User: The target is a bacterial GrpB family protein: MTEYPREVRERSVGTPEQHASGLVGERPARWDHIVIEDYDPSWVTRFDDAAAPIRSALGSQIIALEHVGSTSVPGLPAKPIIDIDLTIADTENEAAYLPPLATLGYRLILREPWWHGHRMLIPPDADVNLHVWPPDSPELLRHRLFRDWLRTHPDDRAHYAETKHRVARATAADPATYNMGKNEVIDDIFTRIFATPA

The starting design is an antibody Fv: VH: QVQLVQSGAEVKKPGASVKVSCKGSGYTFTYAIIHWVRQAPGQRLEWIGEIDAEDGITKYNQKFKGRVTLTVDISASTAYMELSSLRSEDTAVYYCARRDYDYKTGTLKVIWGQGTLVTVSS VL: DVVMTQSPLSLPVTPGEPASISCRSSQSLLQYRGGNFLNWYLQKPGQSPQLLIYGASHRYSGVPDRFSGSGSGTDFTLKISRVEAEDVGVYYCMQNFQLPKTFGQGTKVEIK

Here is the predicted structure of the unmutated complex.
Amino acid sequence: MTEYPREVRERSVGTPEQHASGLVGERPARWDHIVIEDYDPSWVTRFDDAAAPIRSALGSQIIALEHVGSTSVPGLPAKPIIDIDLTIADTENEAAYLPPLATLGYRLILREPWWHGHRMLIPPDADVNLHVWPPDSPELLRHRLFRDWLRTHPDDRAHYAETKHRVARATAADPATYNMGKNEVIDDIFTRIFATPA
Amino acid sequence: QVQLVQSGAEVKKPGASVKVSCKGSGYTFTYAIIHWVRQAPGQRLEWIGEIDAEDGITKYNQKFKGRVTLTVDISASTAYMELSSLRSEDTAVYYCARRDYDYKTGTLKVIWGQGTLVTVSS
Amino acid sequence: DVVMTQSPLSLPVTPGEPASISCRSSQSLLQYRGGNFLNWYLQKPGQSPQLLIYGASHRYSGVPDRFSGSGSGTDFTLKISRVEAEDVGVYYCMQNFQLPKTFGQGTKVEIK
């Protein structure tokens, strides 16, 4: 039975100050309009279409570029926003990757160094969340484990989908809390992931 | 038309209980979040609690711990707030509010009941 | 509990002129990635409260664009760019950052 490190097994918990200090510039209006669509097979094509320019702009800086999050799971209802994990050697060296990504219209929206060096960029339509991580980030493995589990476990996929609908309803008057409202179900699914032999 | 109609005014003595009903019409009650708020004469609004009609999960203001119970009868499209061990300072207008959200369209709808005056006097 | 303080408590206005209401919280309502947990309500004379603004700046459906909310952290403002007679009533801010949800004292807007 494979045992994962603590930092993979446990969700990183930021302080309120850490969460509040990460925003760069203006909060996108789209973040506060929560719409959950049935799974759309074109989400794979949208990832490919977003990924190709990123590969061209960054070249050999890219260690990995992966489709993650709910849009990477067939049959899972999701916000129609493509989550991408970009692995770069050193996320603190923003001069190396922010200017090339800016040529594609991406702007830095989150700077969260407390969260394993995390940055996030969005394109003009805010329909992609481009997450940037160093190679040792436990979040890269957590995202991959979660995606792969939901791809092969229909009961947890349905459980997660139902929870997203409930949280969207519960947080409609304060939509900034939507993502945090999913933490409990995500943790519950991870208990099953980590209990299952590799 | 979606409407919330609350039960009529109540006069109670200290130590009694009151149960206020909040009946909805026009839409199914199943996915509603029902909030309860009160307003004593000349005072600010005060949040009492809320109940999720889908699973019955409640959240309460701890000021009312042990004295308030929120319930829903889905088949009757009616929410209830029961407040026990009444005191004179519980004299207020009690409001219910229904929050609906359609996650497919991103549409928020909030509808208030007309209010129920509860008077506690000896 | 989070204490919400409104200013002014009474606001006589002339129709057609702007109005501004301040709301201050005893602790920051700014949380997750720039979200603010602050709502505004209007209670017209003899009526139930109605939602005007949520998330500090989002107008509820059907609320006229003369109403706007702004601010972040502990300091929030509701503005009415041109007051109309139908805007009279008591305005409340409310936080839902933590339980219990709490309201300000209210600001009574009336025609002078």
């Amino acid at each position: 039975m494979t045992e994962y490190p603590r930092e993979v097994r446990e969700r990183s918990v930021g302080t309120p100050e850490q969460h509040a200090s990460g925003l760069v510039g203006e909060r996108p209006a789209r973040w506060d309009h929560i719409v959950i669509e049935d799974y759309d097979p074109s989400w794979v094509t949208r990832f490919d279409d977003a990924a190709a320019p990123i590969r061209s702009a960054l070249g050999s800086q890219i260690i990995a570029l992966e489709h993650v999050g709910s849009t990477s799971v067939p049959g899972l209802p999701a916000k129609p926003i493509i989550d991408i994990d970009l692995t770069i050697a050193d996320t603190e060296n923003e001069a190396a990757y922010l200017p090339p990504l800016a040529t594609l219209g991406y702007r830095l929206i989150l700077r969260e160094p407390w969260w394993h060096g995390h940055r996030m960029l969005i394109p003009p339509d805010a329909d992609v969340n481009l997450h940037v991580w160093p190679p040792d980030s436990p979040e890269l493995l957590r995202h991959r484990l979660f995606r792969d589990w939901l791809r092969t476990h229909p009961d947890d996929r349905a459980h997660y989908a139902e929870t997203k609908h409930r949280v969207a309803r519960a947080t409609a008057a304060d939509p900034a809390t939507y993502n945090m409202g999913k933490n409990e179900v995500i943790d519950d699914i991870f208990t099953r992931i980590f209990a299952t032999p590799a | 038309q979606v409407q919330l109609v609350q039960s009529g005014a109540e006069v109670k003595k200290p130590g009694a209980s009151v149960k206020v009903s909040c009946k909805g019409s026009g839409y199914t009650f199943t996915y509603a979040i029902i909030h309860w708020v009160r307003q004593a004469p000349g005072q600010r609004l005060e949040w009492i609690g809320e109940i999720d009609a889908e699973d019955g999960i409640t959240k309460y203001n701890q000021k009312f711990k042990g004295r308030v119970t929120l319930t829903v009868d889905i088949s009757a499209s009616t929410a209830y707030m029961e407040l026990s061990s009444l005191r004179s300072e519980d004299t207020a207008v009690y409001y219910c509010a229904r929050r609906d959200y359609d996650y497919k369209t991103g549409t928020l709808k909030v509808i208030w009941g007309q209010g129920t005056l509860v008077t506690v006097s000896s | 509990d989070v204490v919400m303080t409104q200013s002014p408590l009474s606001l006589p206005v002339t129709p057609g002129e702007p109005a501004s209401i301040s709301c201050r919280s005893s602790q920051s309502l700014l949380q997750y990635r720039g979200g603010n947990f602050l709502n505004w309500y209007l209670q017209k004379p003899g009526q139930s409260p109605q939602l005007l603004i949520y998330g500090a700046s989002h107008r509820y459906s059907g609320v006229p664009d003369r109403f706007s909310g702004s601010g972040s952290g502990t300091d929030f403002t509701l503005k009415i760019s041109r007051v109309e007679a139908e805007d009279v009533g008591v305005y409340y801010c409310m936080q839902n950052f933590q339980l219990p949800k709490t309201f300000g004292q209210g600001t009574k807007v009336e025609i002078k």

How does it sit on the target?

Expert: All structures and outcomes here are computed predictions, untested by experiment. Numbering is sequential along each chain; H: and L: mark the binder's heavy and light chains, and target residues have no prefix.

The heavy chain surrounds helical Arg169, with salt bridges from H:Asp52 and H:Glu54, while CDR-H3 also reaches the loop containing Ile34 and Ile36. CDR-L1 spans His19, Glu112 and the stretch from Asp174 to Met180.

User: What does L:p.Arg33Phe do?

Expert: In CDR-L1, L:Arg33 forms a salt bridge with Glu112, rests on Leu110, and hydrogen-bonds through its backbone to His19 and Arg27. Predicted binding is greatly reduced, so the start remains the running best. The variant has no reliable placement, possibly because a neutral ring cannot pair with Glu112.

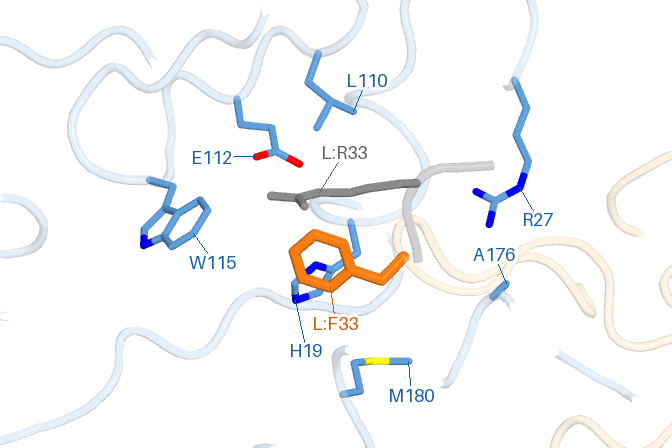
L:p.Arg33Phe is overlaid on the earlier pose near His19, Arg27, Leu110 and Glu112, with the old side chain gray, the new orange and target residues blue. Here and below, any dashes link polar atoms that lie close in one sampled model; the description keeps to bonds found in a majority of the models.

User: And H:p.Tyr103Trp?

Expert: H:Tyr103, in CDR-H3, lies against Ile36 and His165, hydrogen-bonding to His165 and pairing backbones with Ile36. Predicted binding is essentially unchanged, and the substitution is not kept. Tryptophan preserves the packing and backbone bond but loses the bond to His165. Elsewhere, H:Ile33 meets Ala170 and H:Asp52 loses its salt bridge. The backbone pairing may matter more than the ring's identity.

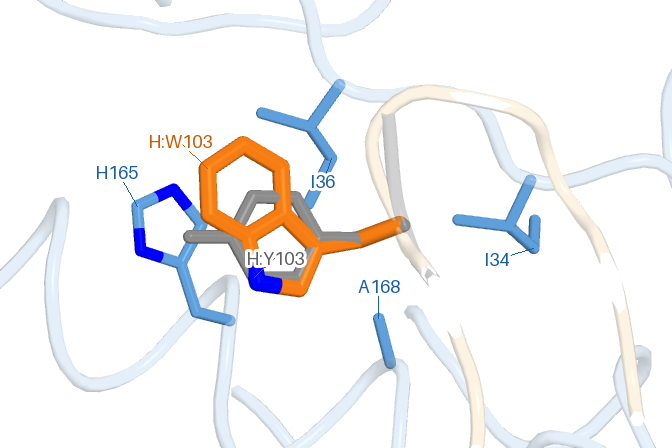
H:p.Tyr103Trp is shown with Ile36 and His165.

User: What about L:p.Asn96Asp?

Expert: L:Asn96, in CDR-L3, only grazes Asp174. This variant is far less likely to bind, by the model, and is dropped. No dependable pose emerges; repulsion between the new carboxylate and Asp174 is a plausible cause.

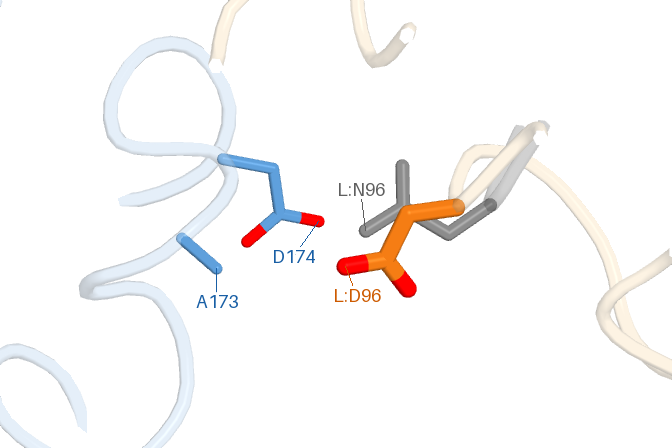
L:p.Asn96Asp is superimposed on the earlier pose beside Ala173 and Asp174.

User: How does L:p.Phe37Met fare?

Expert: L:Phe37, in CDR-L1, sits against Asp174 and Thr177. The substitution brings a large predicted gain, making this variant the running best. Methionine keeps both contacts, L:Gln31 now reaches Thr177, and the H:Asp52 salt bridge to Arg169 disappears. A flexible side chain may fit this surface better than a rigid ring, letting the loop settle.

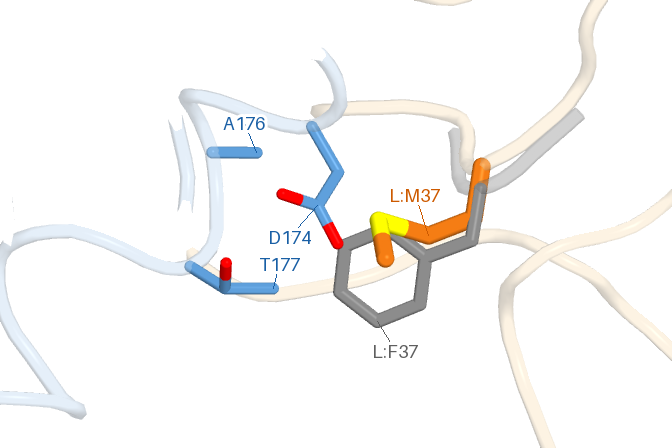
L:p.Phe37Met appears with Asp174, Ala176 and Thr177.

User: What happens with H:p.Tyr101Leu?

Expert: H:Tyr101, in CDR-H3, hydrogen-bonds to the Ile34 backbone and covers Ala168, Arg169 and Ala172. The variant is expected to be a much weaker binder, so tyrosine stays. Leucine retains the packing but cannot make that bond. H:Tyr103 also stops packing against Ile36 and shifts its His165 bond to that residue's backbone. New backbone bonds from H:Tyr31 to Arg169 and H:Thr105 to His33 apparently cannot offset a disturbed CDR-H3.

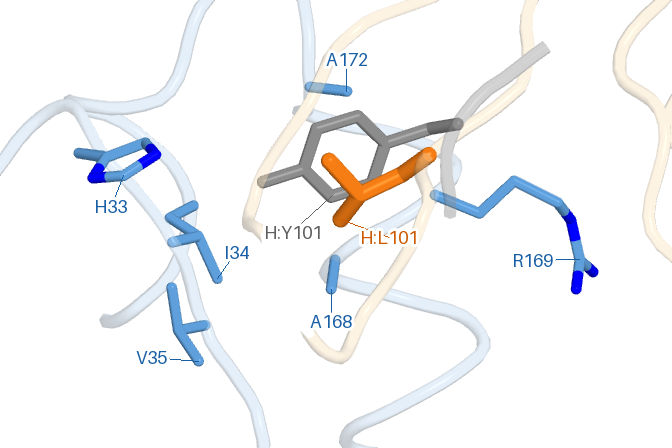
H:p.Tyr101Leu is drawn among Ile34, Ala168, Arg169 and Ala172.

User: And H:p.Ile33Thr?

Expert: H:Ile33, in CDR-H1, lightly brushes Arg169 and Ala170. Predicted binding falls sharply, and isoleucine is retained. The variant cannot be placed with confidence. Such faint contacts do not explain the loss, though the hydrophobic side chain might support the neighbouring loops.

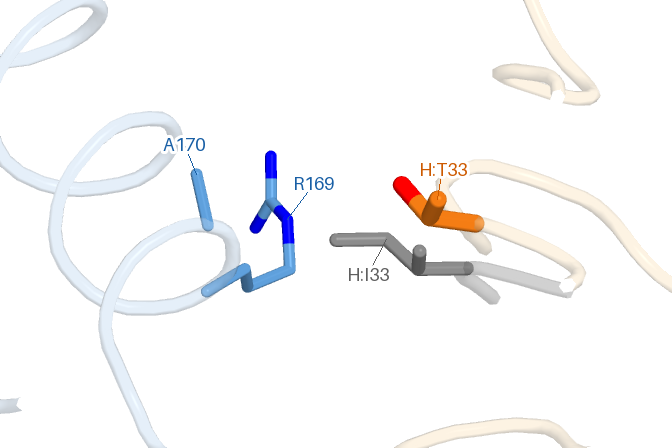
H:p.Ile33Thr is laid over the earlier pose near Arg169 and Ala170.

User: What does L:p.Tyr54Asn change?

Expert: The framework residue L:Tyr54 leans on Ala173 and Pro175. Predicted binding is reduced, and the running best stands. Asparagine scarcely reaches Ala173, and L:Tyr32 loses its backbone bond to Arg27, although H:Tyr101 gains packing with Ile34 and L:Asn96 with Asp174. A short polar group probably covers this nonpolar patch less well than a ring.

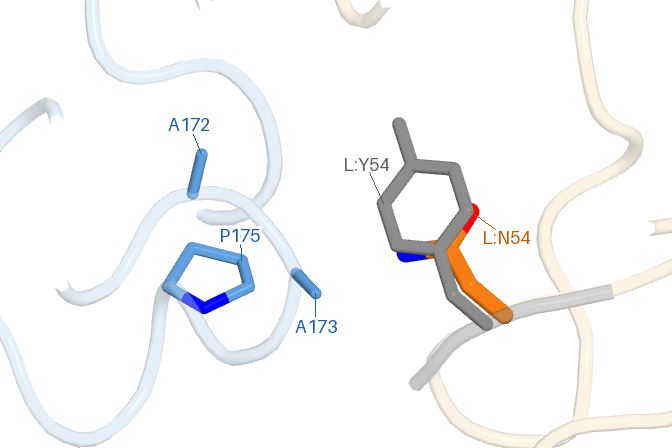
L:p.Tyr54Asn is shown beside Ala172, Ala173 and Pro175.

User: How about L:p.Arg33Tyr?

Expert: L:Arg33 still holds Glu112, Leu110, His19 and Arg27. The result is a large predicted loss, so arginine remains. As with phenylalanine, there is no trustworthy pose, suggesting that even a ring with a hydroxyl cannot replace the long, positive side chain.

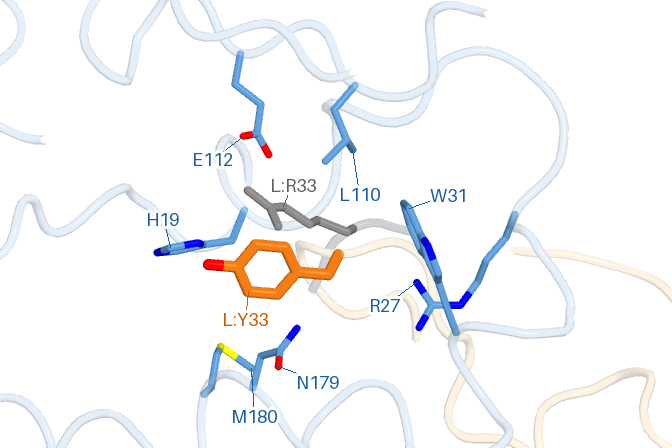
L:p.Arg33Tyr is overlaid on the earlier pose among His19, Arg27, Leu110 and Glu112.

User: And next door, L:p.Tyr32Pro?

Expert: L:Tyr32 nestles against His19, Asn179 and Met180, with its backbone bonded to Arg27. By the model, binding becomes far less likely, and the variant is set aside. Its placement is uncertain. Proline removes the aromatic surface and restricts the backbone, and either could upset CDR-L1.

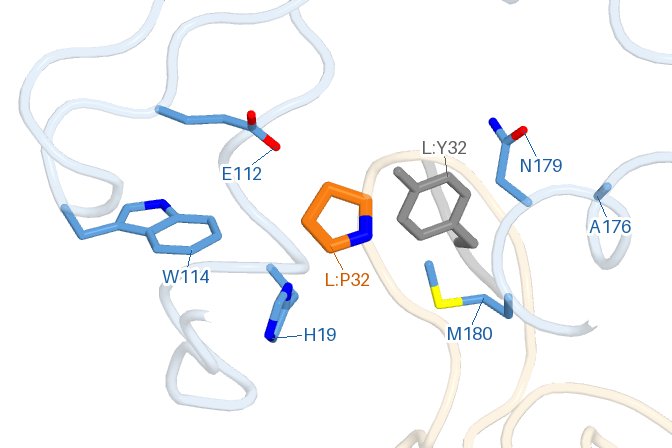
L:p.Tyr32Pro appears with His19, Asn179 and Met180.

User: What comes of H:p.Lys104Phe?

Expert: H:Lys104, in CDR-H3, makes only glancing contact with Val35 and Ile36. Predicted binding is strongly reduced, so lysine stays. No convincing pose is found, and the contacts offer little explanation. A bulky hydrophobic group might alter the loop's shape.

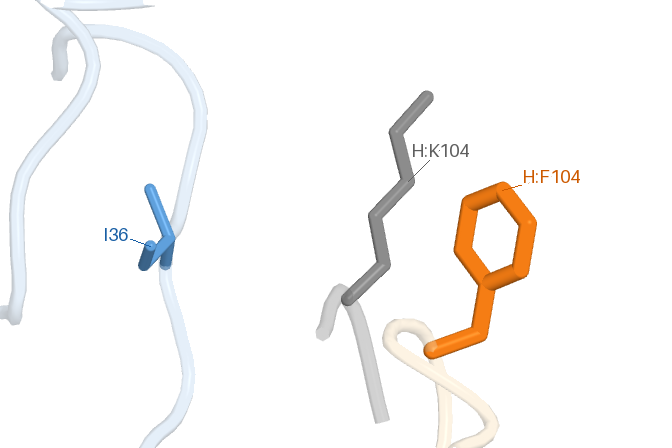
H:p.Lys104Phe is superimposed on the earlier pose next to Ile36.

User: What about H:p.Tyr31Asp?

Expert: In the running best, H:Tyr31 of CDR-H1 lies against Arg169. The variant is expected to be a weaker binder and is not carried forward. Aspartate bonds to Arg169 through its backbone, the H:Asp52 salt bridge returns, and H:Leu108 meets Ala172. The ring's packing may be worth more than another acid near an arginine already paired with H:Glu54.

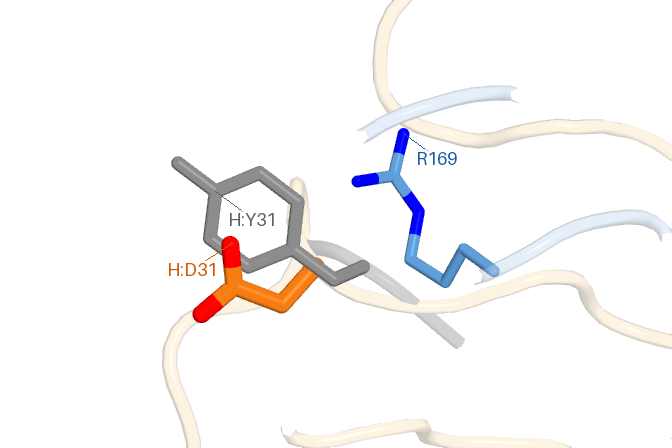
H:p.Tyr31Asp is drawn with Arg169.

User: How does H:p.Tyr101His compare?

Expert: H:Tyr101 links the Ile34 backbone to Ala168, Arg169 and Ala172. A large predicted loss follows, leaving the running best in place. Histidine keeps all these contacts and adds packing with Ile34, so its own contacts do not explain the result. As with leucine, however, H:Tyr103 loses its bond to the His165 side chain, hinting that tyrosine at H:101 positions the rest of the loop.

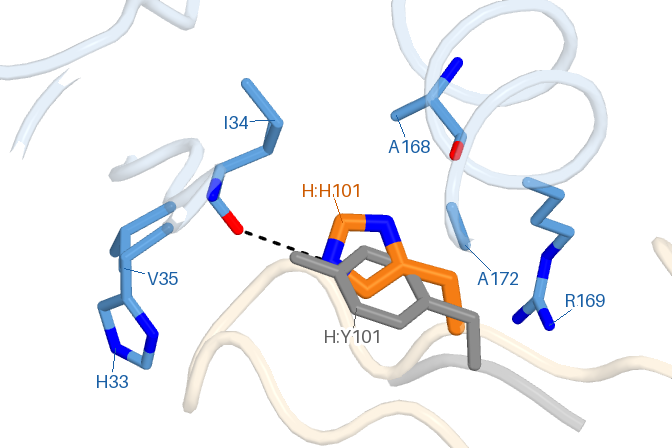
H:p.Tyr101His is shown among Ile34, Ala168, Arg169 and Ala172.

User: And L:p.Gln31Asp?

Expert: L:Gln31, in CDR-L1, rests on Thr177 and Met180. Predicted binding drops steeply, and glutamine is kept. Aspartate only skims Ala176 and Thr177, and L:Tyr32 loses its bond to Arg27, while H:Tyr101 gains packing with Ile34 and L:Arg33 with Trp31. Shorter reach and a negative charge near Asp174 may both contribute.

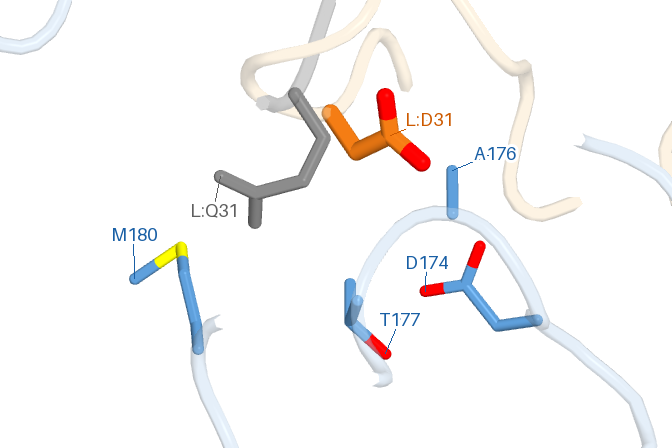
L:p.Gln31Asp appears beside Asp174, Ala176, Thr177 and Met180.

User: What does H:p.Tyr103Ser do?

Expert: H:Tyr103 has its ring against Ile36 and His165, with a backbone bond to the first and a hydrogen bond to the second. Predicted binding is improved, and this variant becomes the running best. Serine gives up the Ile36 packing but keeps both bonds and still touches His165, which H:Lys104 now contacts too. Together with the tryptophan result, this suggests the ring is dispensable, and a small hydroxyl side chain may let the loop sit closer.

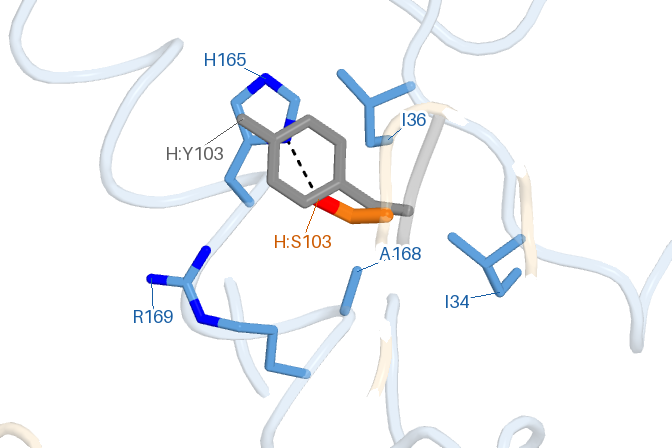
H:p.Tyr103Ser is drawn with Ile36, His165 and Arg169.

User: Which design comes out best overall?

Expert: The one carrying L:p.Phe37Met and H:p.Tyr103Ser, which has a confidently modelled interface and is expected to be a much stronger binder than the start.

Its sequence is: VH: QVQLVQSGAEVKKPGASVKVSCKGSGYTFTYAIIHWVRQAPGQRLEWIGEIDAEDGITKYNQKFKGRVTLTVDISASTAYMELSSLRSEDTAVYYCARRDYDSKTGTLKVIWGQGTLVTVSS VL: DVVMTQSPLSLPVTPGEPASISCRSSQSLLQYRGGNMLNWYLQKPGQSPQLLIYGASHRYSGVPDRFSGSGSGTDFTLKISRVEAEDVGVYYCMQNFQLPKTFGQGTKVEIK

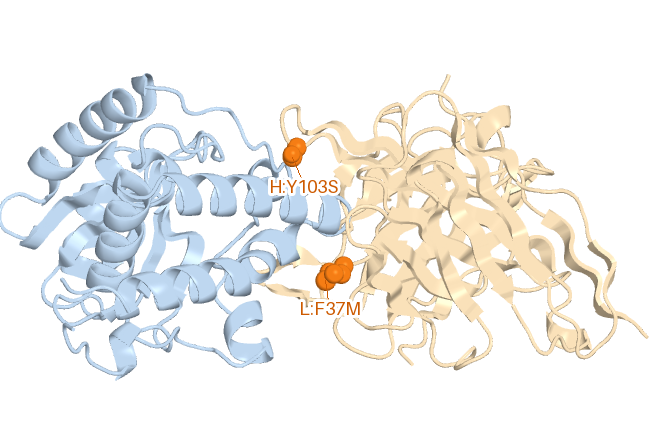
The whole final complex shows the target in pale blue and the binder in pale orange, with the side chains changed by L:p.Phe37Met and H:p.Tyr103Ser as orange spheres.

User: What does this target want from a binder?

Expert: On the light chain, the predictions favor a long positive side chain at L:33 for Glu112, tyrosine at L:32 against His19 and Met180, glutamine at L:31 and flexible methionine at L:37 along Thr177, and a ring at L:54 over Ala173 and Pro175. On the heavy chain, they favor tyrosines at H:31 and H:101 around Arg169, and a small hydrogen-bonding residue at H:103 that engages His165 while pairing backbones with Ile36.

They argue against adding acids near Asp174, aromatics at L:33 or proline at L:32. They also favor keeping H:Ile33 and H:Lys104, since sparse contact does not mean a position is free to change.